# Mutating an antibody against a ubiquitin-like protein

The target is a ubiquitin-like protein.

Target sequence: MITAKTSSGFEIELDENIFRKDTELTEAMVFLDTDASGKCLFTAINHLLGPEGKKRLYEHLRTPEGTVALDDLAKAFGELVSCIKDGKNSASSPT

Starting antibody, numbered sequentially along each chain: VH: QVQLVQSGAEVQKPGASVKVSCKASGYTFGFYSMNWVRQATGQGLEWMGWMLHQIDLEGYAQKFQGRVTLTRNTSISTAYMELTSLRSEDTAVYYCATYFRKNFGRFNLKAYWGQGTLVTVSS VL: DIQLTQSPSSLSASVGDSVTITCRASQGDSDFFAWYQQRPGKVPEVLIYAISTLASGVPSRFSGSGSGTDFTLTISSLQPEDVATYYCQKYDYYSRTFGQGTRLEIK

Computed backbone of the complex, before any changes:
């Protein structure tokens, strides 16, 4: 577990090995850049944070009007993912 | 603002290897997949492989099975493609390419390509 | 690996024409399908992704459609700057296959 922090002040404990444990998260990550629907982002958030973590993030980002802005959510997700550094941060060979 | 800068042209003999670098700037390096694509003179685009650096996941085209290796150095935001057992038909321009979307916004997608690296394989 | 076959391999048309390029995949529907434009001497640029979504800055005269194994790129009101080679691309989890290309010329 590692402590991940966003620029907006959100803090959560994350499993630094999650990308090797959760195939649905990994699949969502593979298609994040090209998915026009936006579904991959929400799938990745659900799997990275779980139901309680997602609830905490949404409440942290919620505006006084009761909404969560997509831009704020996407930024926070990107920052949280960037806190997880793979232990193979050196060059790796495919097998 | 997103920029991919590749290493310079290479001349190699058959049987040798080549390693092309691609330095990225202007976005979060490990977050977007990096693709490697080649194009021989007067020919079409040929996808070689991709790597999603954040999760150390890669895929290779069947044609390049066993000859291509993708790696990275995250401390200098640089991706590498190594092609071994070079043949004359490997003479091509080699590109790194990525997609970028600010905050995953619909309609914001743009592809960014390196300037290309000419690899010439001749005896 | 998925094979993509484009038709036609080349075409010549006049300014103002409407042209259609087709791409057939060897395997069924996928998570992603894109069209690229490569102008002479330039790097490729994405035109369309997710079958029909225009990429940043692409004119509305470009449109994409399709499903299953059959996809189309349509250029309405052809302009002189549309001289290029056009490629389809299909993504899946493991691969990012390109079609062989369609060369477009203005007569």
């Amino acid at each position: 577990m590692i402590t991940a922090k966003t620029s907006s002040g959100f803090e959560i404990e994350l499993d630094e090995n999650i990308f090797r444990k959760d195939t649905e998260l990994t699949e969502a990550m593979v298609f994040l850049d090209t998915d026009a629907s936006g579904k991959c982002l929400f799938t990745a958030i659900n799997h990275l944070l779980g139901p309680e973590g997602k609830k905490r993030l949404y409440e942290h980002l919620r505006t006084p009007e009761g909404t969560v802005a997509l831009d704020d959510l996407a930024k926070a997700f990107g920052e949280l993912v960037s806190c997880i550094k793979d232990g193979k941060n050196s060059a790796s060979s495919p097998t | 603002q997103v920029q991919l800068v590749q290493s310079g042209a290479e001349v190699q003999k058959p049987g040798a290897s080549v390693k092309v670098s691609c330095k990225a700037s202007g976005y979060t390096f490990g977050f977007y997949s990096m693709n490697w694509v080649r194009q021989a003179t007067g020919q079409g685009l040929e996808w070689m492989g991709w790597m999603l650096h954040q999760i150390d996941l890669e895929g290779y085209a069947q044609k390049f099975q066993g000859r291509v290796t993708l790696t990275r150095n995250t401390s200098i935001s640089t991706a590498y493609m190594e092609l071994t057992s070079l043949r004359s038909e490997d003479t091509a321009v080699y590109y790194c390419a990525t997609y970028f979307r600010k905050n995953f916004g619909r309609f914001n997608l743009k592809a960014y390509w390196g300037q290309g690296t000419l690899v010439t394989v001749s005896s | 690996d998925i094979q993509l076959t484009q038709s036609p391999s080349s075409l010549s048309a006049s300014v103002g024409d409407s042209v259609t390029i087709t791409c057939r995949a060897s395997q069924g529907d996928s998570d992603f399908f894109a069209w690229y434009q490569q102008r002479p001497g330039k790097v490729p640029e994405v035109l369309i992704y997710a079958i029909s979504t225009l990429a940043s800055g692409v004119p509305s005269r470009f449109s994409g459609s399709g499903s299953g194994t059959d996809f189309t790129l349509t250029i309405s009101s052809l302009q002189p700057e549309d001289v290029a080679t056009y490629y389809c691309q299909k993504y899946d989890y493991y691969s990012r296959t390109f079609g062989q290309g369609t060369r477009l010329e203005i007569k």

Every structure and outcome here comes from prediction rather than measurement, so real binding may differ.

## Heavy leucine 109 to lysine, light tyrosine 93 to valine

This mutant ranks lower than the starting design, which is kept. Heavy Lys109 lies against target Asp33 and Thr34, where leucine only grazed Asp33. Light Tyr93 covered Glu27, Val30 and Phe31 on a target helix, and the shorter valine misses Val30. That lost hydrophobic cover may be the cost, though either mutation could be responsible.

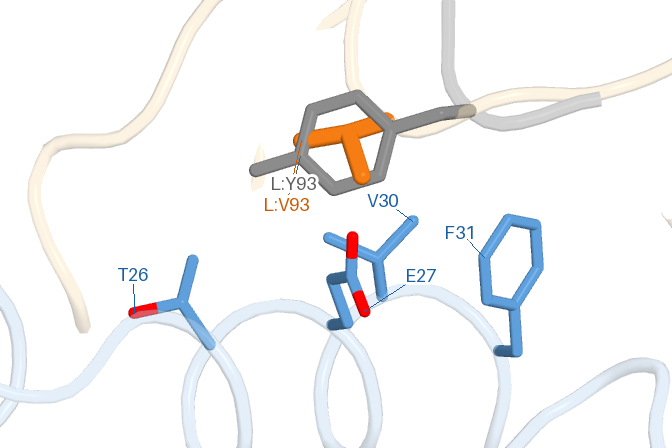
Light tyrosine 93 to valine near target Glu27, Val30 and Phe31, with the old side chain gray, the new one orange and the target blue. In every panel, a dashed line is a polar contact in that particular model; the text goes by what most predictions agree on, which may be fewer bonds.

## Light tyrosine 49 to proline, light tyrosine 93 to lysine

Together these mutations are predicted to be deleterious. Light Tyr49, a framework residue, rested on Thr34 and Ala36 in a target loop, and proline makes no lasting contact. Light Lys93 keeps only target Glu27. Its charge suits that acid, but probably cannot replace a ring over Val30 and Phe31.

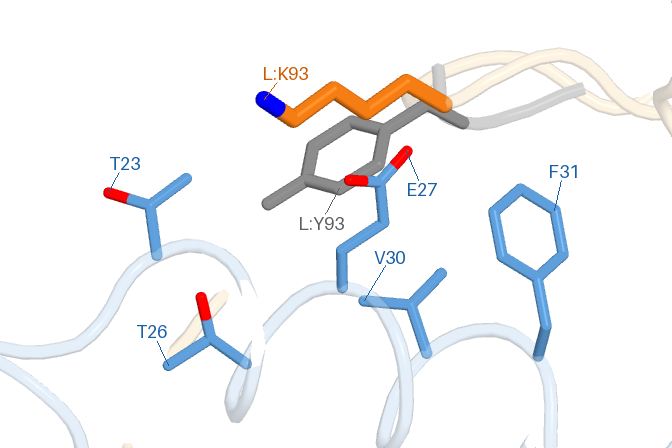
Light tyrosine 93 to lysine, with target Glu27, Val30 and Phe31.

## Heavy isoleucine 55 to threonine, light tyrosine 91 to tryptophan

The pair ranks worse than the starting design. Heavy Ile55 in CDR-H2 touched target Phe19 and Met29, while the smaller, more polar threonine reaches only Phe19. Light Trp91 keeps target Thr34 and adds Phe31, but the antibody shifts and light Tyr93 loses Phe31. The larger ring may simply displace a neighbor.

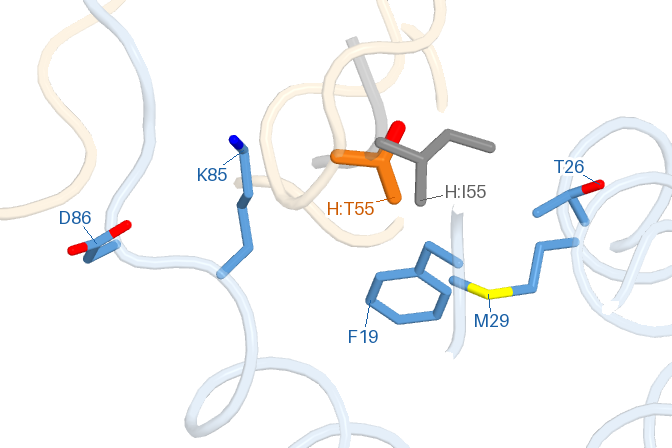
Heavy isoleucine 55 to threonine, with target Phe19 and Met29.

## Heavy phenylalanine 104 to tyrosine

Tyrosine here is predicted to be neutral and is not adopted. Heavy Phe104 in CDR-H3 sat against target Leu41 and Ala74. In a shifted pose, tyrosine also reaches Leu32 and Leu70, and its backbone hydrogen bonds to Asp71. Placing a hydroxyl among leucines may offset the extra contact.

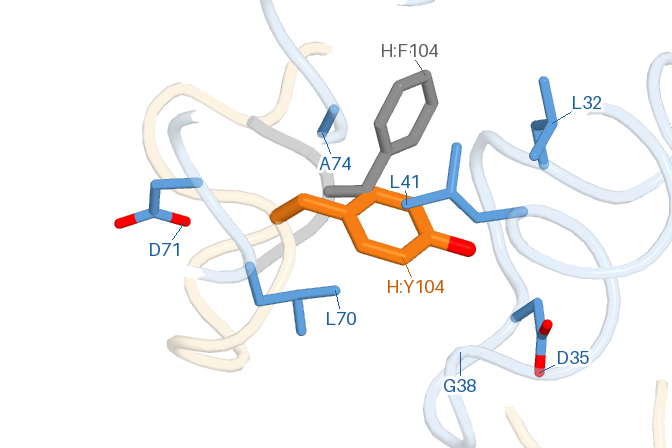
Heavy phenylalanine 104 to tyrosine, among target Leu32, Leu41, Leu70, Asp71 and Ala74.

## Heavy aspartate 56 to histidine, light tyrosine 49 to isoleucine

These mutations are predicted to be tolerated, with no gain. Heavy Asp56 lay against target Lys88, which histidine merely brushes. Light Ile49 keeps target Ala36 but gives up Thr34, and heavy Gln54 loses its hydrogen bond to the target Ile84 backbone. None of these contacts appears essential.

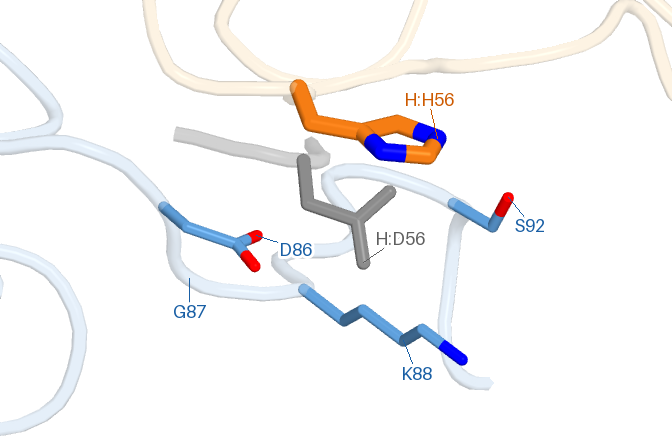
Heavy aspartate 56 to histidine, beside target Asp86, Gly87 and Lys88.

## Heavy arginine 106 to asparagine, light aspartate 31 to glutamate

The predicted effect is again neutral, so the starting design stays. Heavy Arg106 only skimmed target Ala36, asparagine makes no stable contact, and neither acid at light 31 engages the target. Little change is unsurprising for side chains so loosely involved.

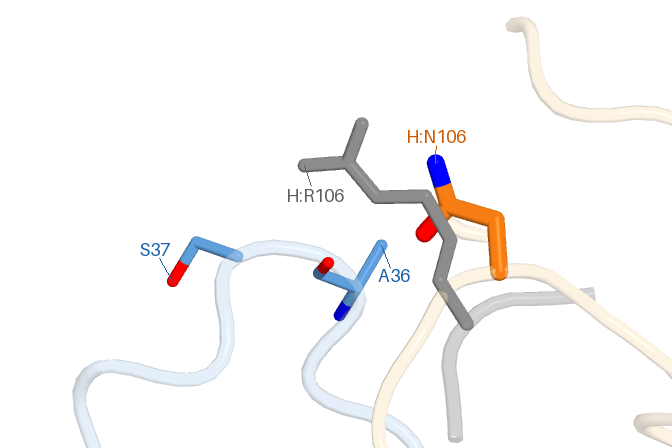
Heavy arginine 106 to asparagine, near target Ala36 and Ser37.

## Light phenylalanine 32 to arginine

This single mutation is predicted to be beneficial, and the mutant becomes the best design so far. Light Phe32 in CDR-L1 touched target Thr34. Arginine lies against target Phe31 instead, while heavy Leu109 picks up Thr34. Its flat, positive tip can pair well with an aromatic ring, and target Glu27 on the same helix offers an opposite charge. Either feature could contribute.

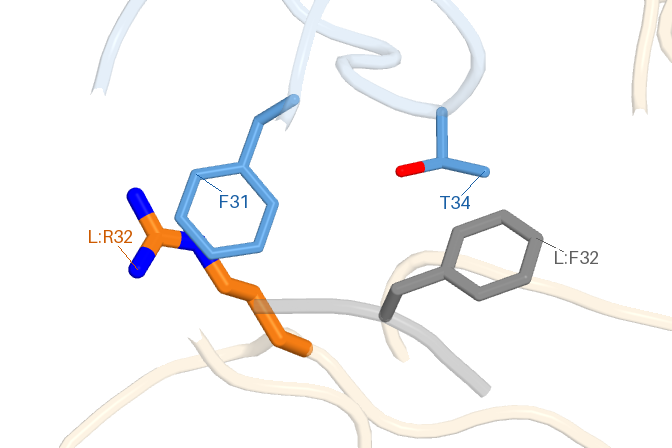
Light phenylalanine 32 to arginine, with target Phe31 and Thr34.

## Heavy phenylalanine 31 to tryptophan, heavy arginine 101 to isoleucine

This combination is predicted to be severely damaging. Heavy Arg101 hydrogen bonded to the backbone of target Leu32, Asp33 and Asp35. Isoleucine stays against that loop, but its side chain cannot donate hydrogen bonds. Heavy Phe31 touched target Leu32, Phe77 and Gly78, whereas tryptophan keeps only Gly78, and the pose moves. Losing the arginine's network is a plausible main cause, though it is not tested separately.

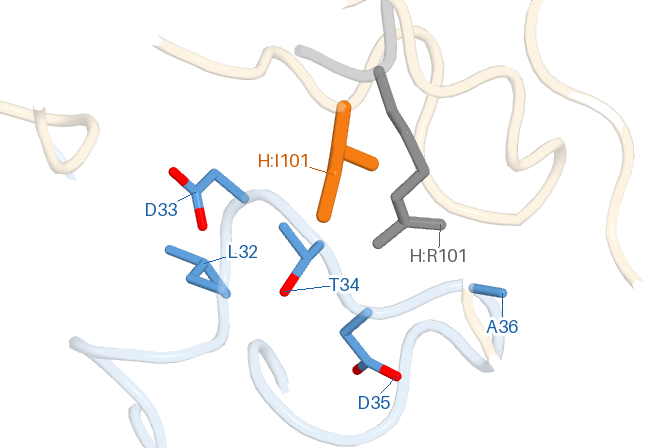
Heavy arginine 101 to isoleucine, against the target stretch from Leu32 to Ala36.

## Heavy phenylalanine 31 to histidine

Histidine ranks lower than the best design so far and is set aside. It hydrogen bonds to target Ser82 and the Gly78 backbone, but leaves Leu32 and Phe77. In this setting, the new polar contacts apparently fail to repay the lost hydrophobic ones.

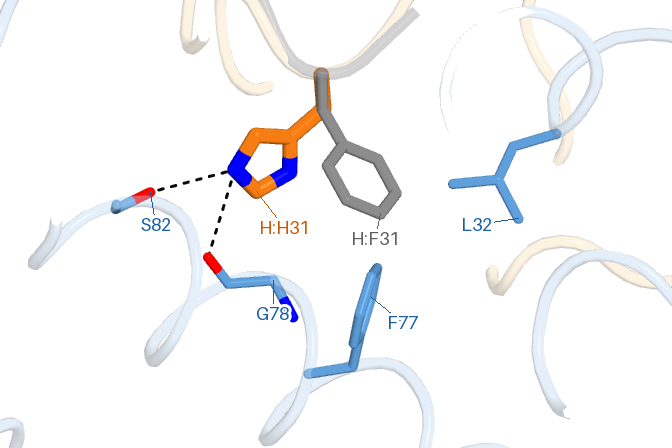
Heavy phenylalanine 31 to histidine, with target Leu32, Phe77, Gly78 and Ser82.

## Heavy leucine 57 to lysine, heavy glycine 105 to serine

The two mutations are predicted to be deleterious. Heavy Lys57 settles on target Thr26, where leucine lightly touched Thr26 and Val30. Heavy 105 has no lasting target contact as either residue. Heavy Phe31 slips off target Leu32, while heavy Arg106 gains a hydrogen bond to the Ala36 backbone. These contacts do not clearly explain the drop.

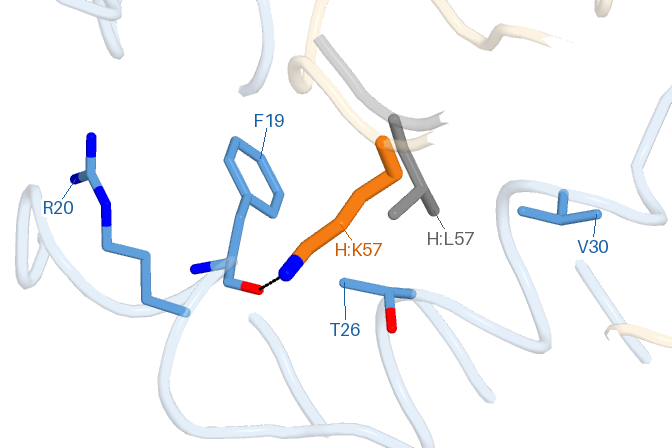
Heavy leucine 57 to lysine, near target Thr26 and Val30.

## Heavy tyrosine 32 to histidine, heavy serine 33 to valine

This CDR-H1 mutant ranks higher, and both mutations are carried forward alongside light Arg32. Heavy His32 keeps tyrosine's contact with target Asp33 and adds a hydrogen bond to it. Heavy Val33 rests on target Val30, which serine scarcely reached. Each suits its partner chemically, but the credit cannot be divided. The pose also shifts: heavy Arg106 forms a salt bridge with target Asp71, and heavy Phe31 leaves target Leu32 and Phe77.

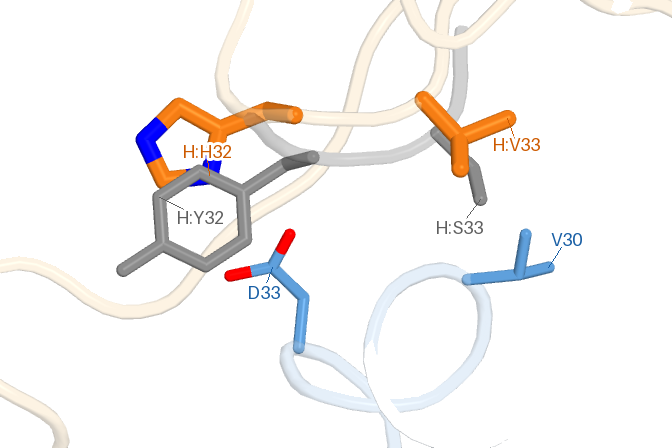
Heavy tyrosine 32 to histidine and serine 33 to valine, with target Val30 and Asp33.

## Heavy phenylalanine 104 to leucine, light tyrosine 93 to phenylalanine

Both together are predicted to be tolerated, leaving the best design so far unchanged. Heavy Leu104 trades target Asp71 and Ala74 for Leu70. Light Phe93 loses tyrosine's hydrogen bond to target Thr26 but still covers Glu27, Val30 and Phe31, suggesting that the ring matters more than the hydroxyl.

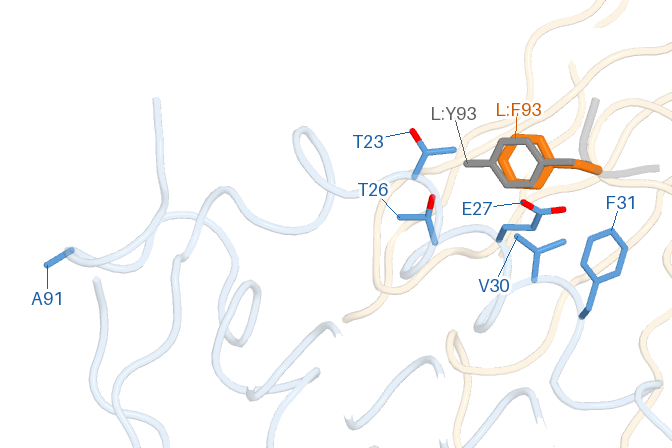
Light tyrosine 93 to phenylalanine, with target Thr26, Glu27, Val30 and Phe31.

## Light tyrosine 49 to phenylalanine

Removing this hydroxyl is predicted to be neutral, and tyrosine is retained. Light Tyr49 touches target Thr34 at this stage, and phenylalanine touches both Thr34 and Ala36. The ring alone seems sufficient against these small side chains.

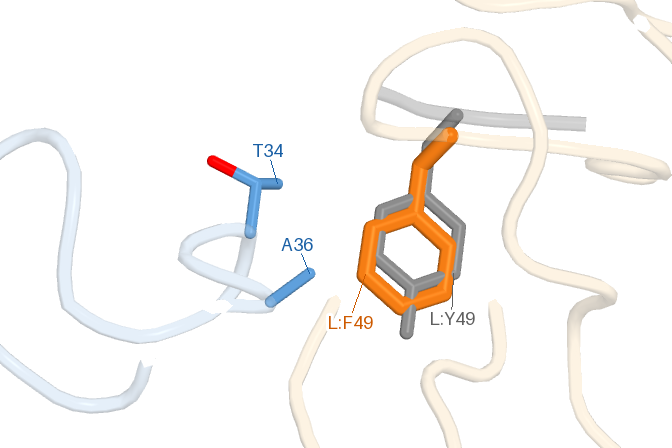
Light tyrosine 49 to phenylalanine, with target Thr34 and Ala36.

## Heavy leucine 52 to phenylalanine, heavy aspartate 56 to leucine

The resulting mutant ranks worse. Heavy Phe52 contacts target Met29 and Val30 just as leucine did, but heavy Ile55 loses Met29, perhaps through crowding. Heavy Leu56 lies on target Gly87 and Lys88, without aspartate's opposite charge or its backbone hydrogen bond to Asn89. Since histidine was tolerated there in an earlier pair, charge alone is an unlikely explanation.

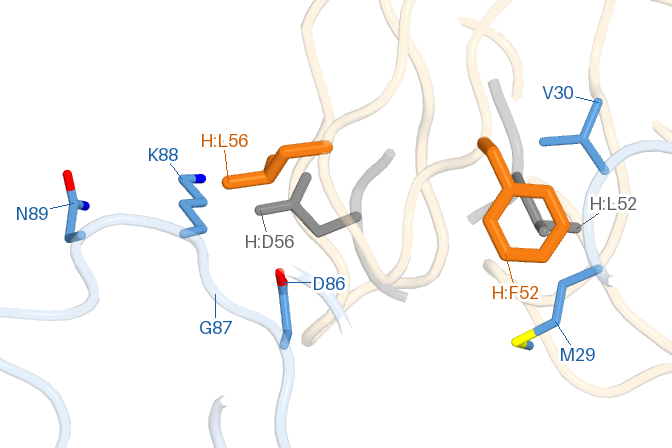
Heavy aspartate 56 to leucine and leucine 52 to phenylalanine, with target Met29, Val30, Lys88 and Asn89.

## Heavy leucine 52 to methionine, light tyrosine 93 to aspartate

This pairing is predicted to be damaging. Heavy Met52 preserves the contacts with target Met29 and Val30, but light Asp93 loses all of tyrosine's. A short acid is a poor match for target Val30 and Phe31 and may be repelled by Glu27. The antibody also moves, taking heavy Phe104 off target Asp71 and Ala74.

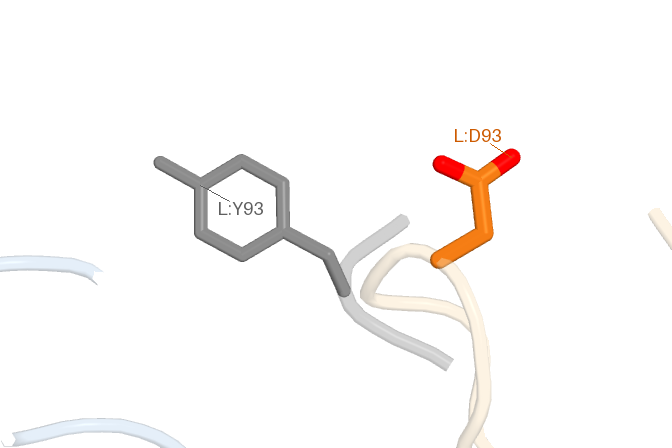
Light tyrosine 93 to aspartate, with the old binder overlaid on the new pose and no target residue near enough to draw.

## Heavy phenylalanine 31 to isoleucine

Isoleucine ranks level with the best design so far and is not kept. Heavy Phe31 now touches target Gly78 and Val81. Isoleucine holds only Val81, while heavy Gln54 gains contact with target Val81 and Ser82. Having already left target Leu32 and Phe77, the ring seems replaceable.

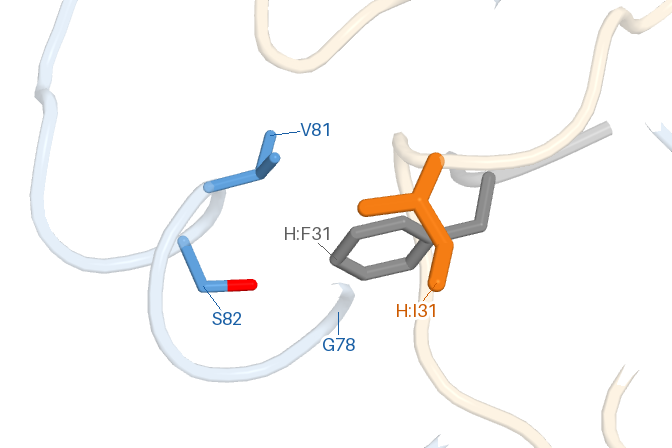
Heavy phenylalanine 31 to isoleucine, with target Gly78, Val81 and Ser82.

## Light arginine 32 to asparagine, light tyrosine 94 to glutamate

With these mutations the design ranks lower. Light Arg32 by now forms a salt bridge with target Glu27, and neutral asparagine keeps only the Phe31 contact. Light Glu94 loses tyrosine's contacts with target Ser92 and Ser93. Both mutations make this region more negative, which probably sits badly with target Glu27.

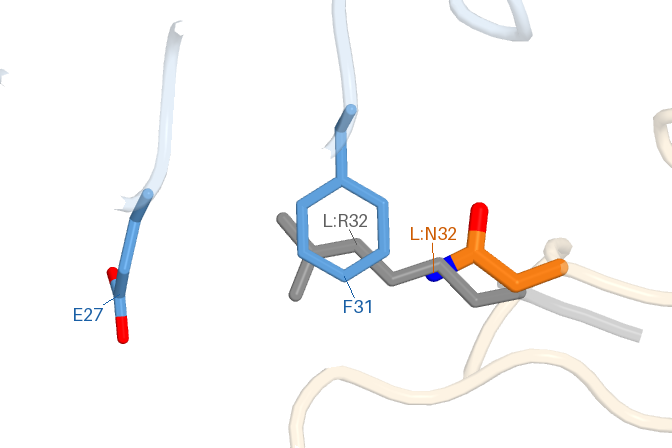
Light arginine 32 to asparagine, with target Glu27 and Phe31.

## Heavy phenylalanine 31 to histidine, light arginine 96 to phenylalanine

The combination is predicted to be advantageous, and both mutations are kept. Heavy His31 stays on target Gly78 and exchanges Val81 for a hydrogen bond to Ser82. Light 96 only grazes target Val30 and Phe31 before and after. The pose shifts, and heavy Phe104 settles among target Leu32, Leu41 and Leu70.

Histidine alone ranked lower earlier, when it cost contacts with target Leu32 and Phe77. Those are already gone here, which may explain the reversal, although light Phe96 could equally be responsible.

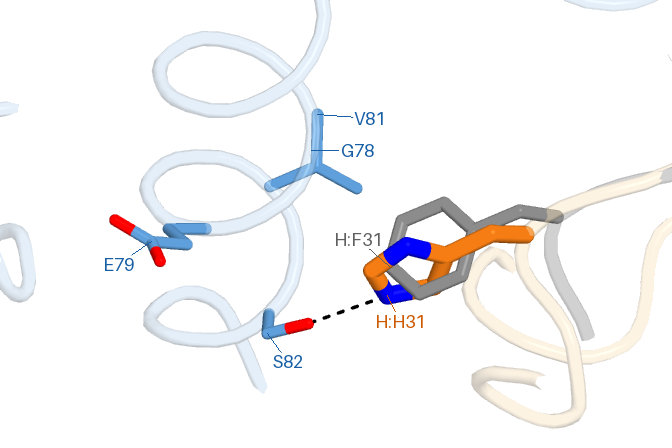
Heavy phenylalanine 31 to histidine, with target Gly78, Val81 and Ser82.

## The final design and what the target favors

The best design overall carries heavy His31, His32 and Val33 with light Arg32 and Phe96. It ranks far higher than the start, and its interface is predicted with confidence.

Final sequence: VH: QVQLVQSGAEVQKPGASVKVSCKASGYTFGHHVMNWVRQATGQGLEWMGWMLHQIDLEGYAQKFQGRVTLTRNTSISTAYMELTSLRSEDTAVYYCATYFRKNFGRFNLKAYWGQGTLVTVSS VL: DIQLTQSPSSLSASVGDSVTITCRASQGDSDRFAWYQQRPGKVPEVLIYAISTLASGVPSRFSGSGSGTDFTLTISSLQPEDVATYYCQKYDYYSFTFGQGTRLEIK

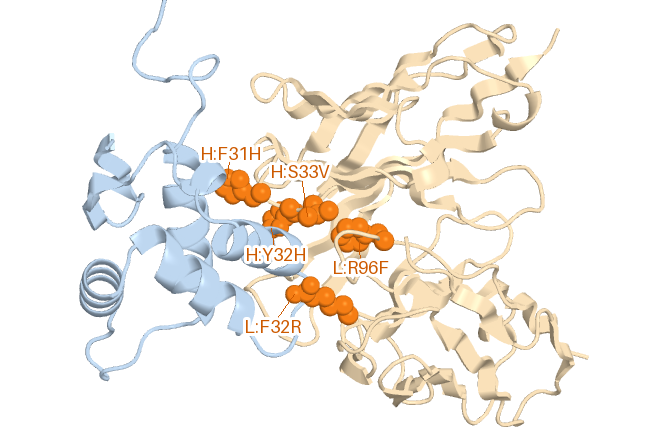
The final complex, with the target pale blue, the antibody pale orange and the mutated side chains as orange spheres.

The predictions favor hydrogen bond donors at the target loop around Asp33, with heavy Arg101 on its backbone and heavy His32 on Asp33. At heavy 31, histidine can reach target Ser82, but its value depends on context.

They favor hydrophobic cover on the neighboring helices: heavy Val33, Trp50 and Leu52 on target Val30, heavy Ile55 on Phe19 and Met29, and a large nonpolar or aromatic side chain at heavy 104 among the target's leucines.

Around target Glu27, Val30 and Phe31, they favor arginine at light 32, the only gain traced to a single mutation, and an aromatic ring from CDR-L3. Light Tyr93 supplies that ring for most of the series, and light Tyr94 does in the final pose.

The changes to avoid, judged from paired mutants, are removing heavy Arg101, replacing light Tyr93 or Tyr94 with small or charged residues, making heavy 55 smaller and more polar, and putting proline at light 49.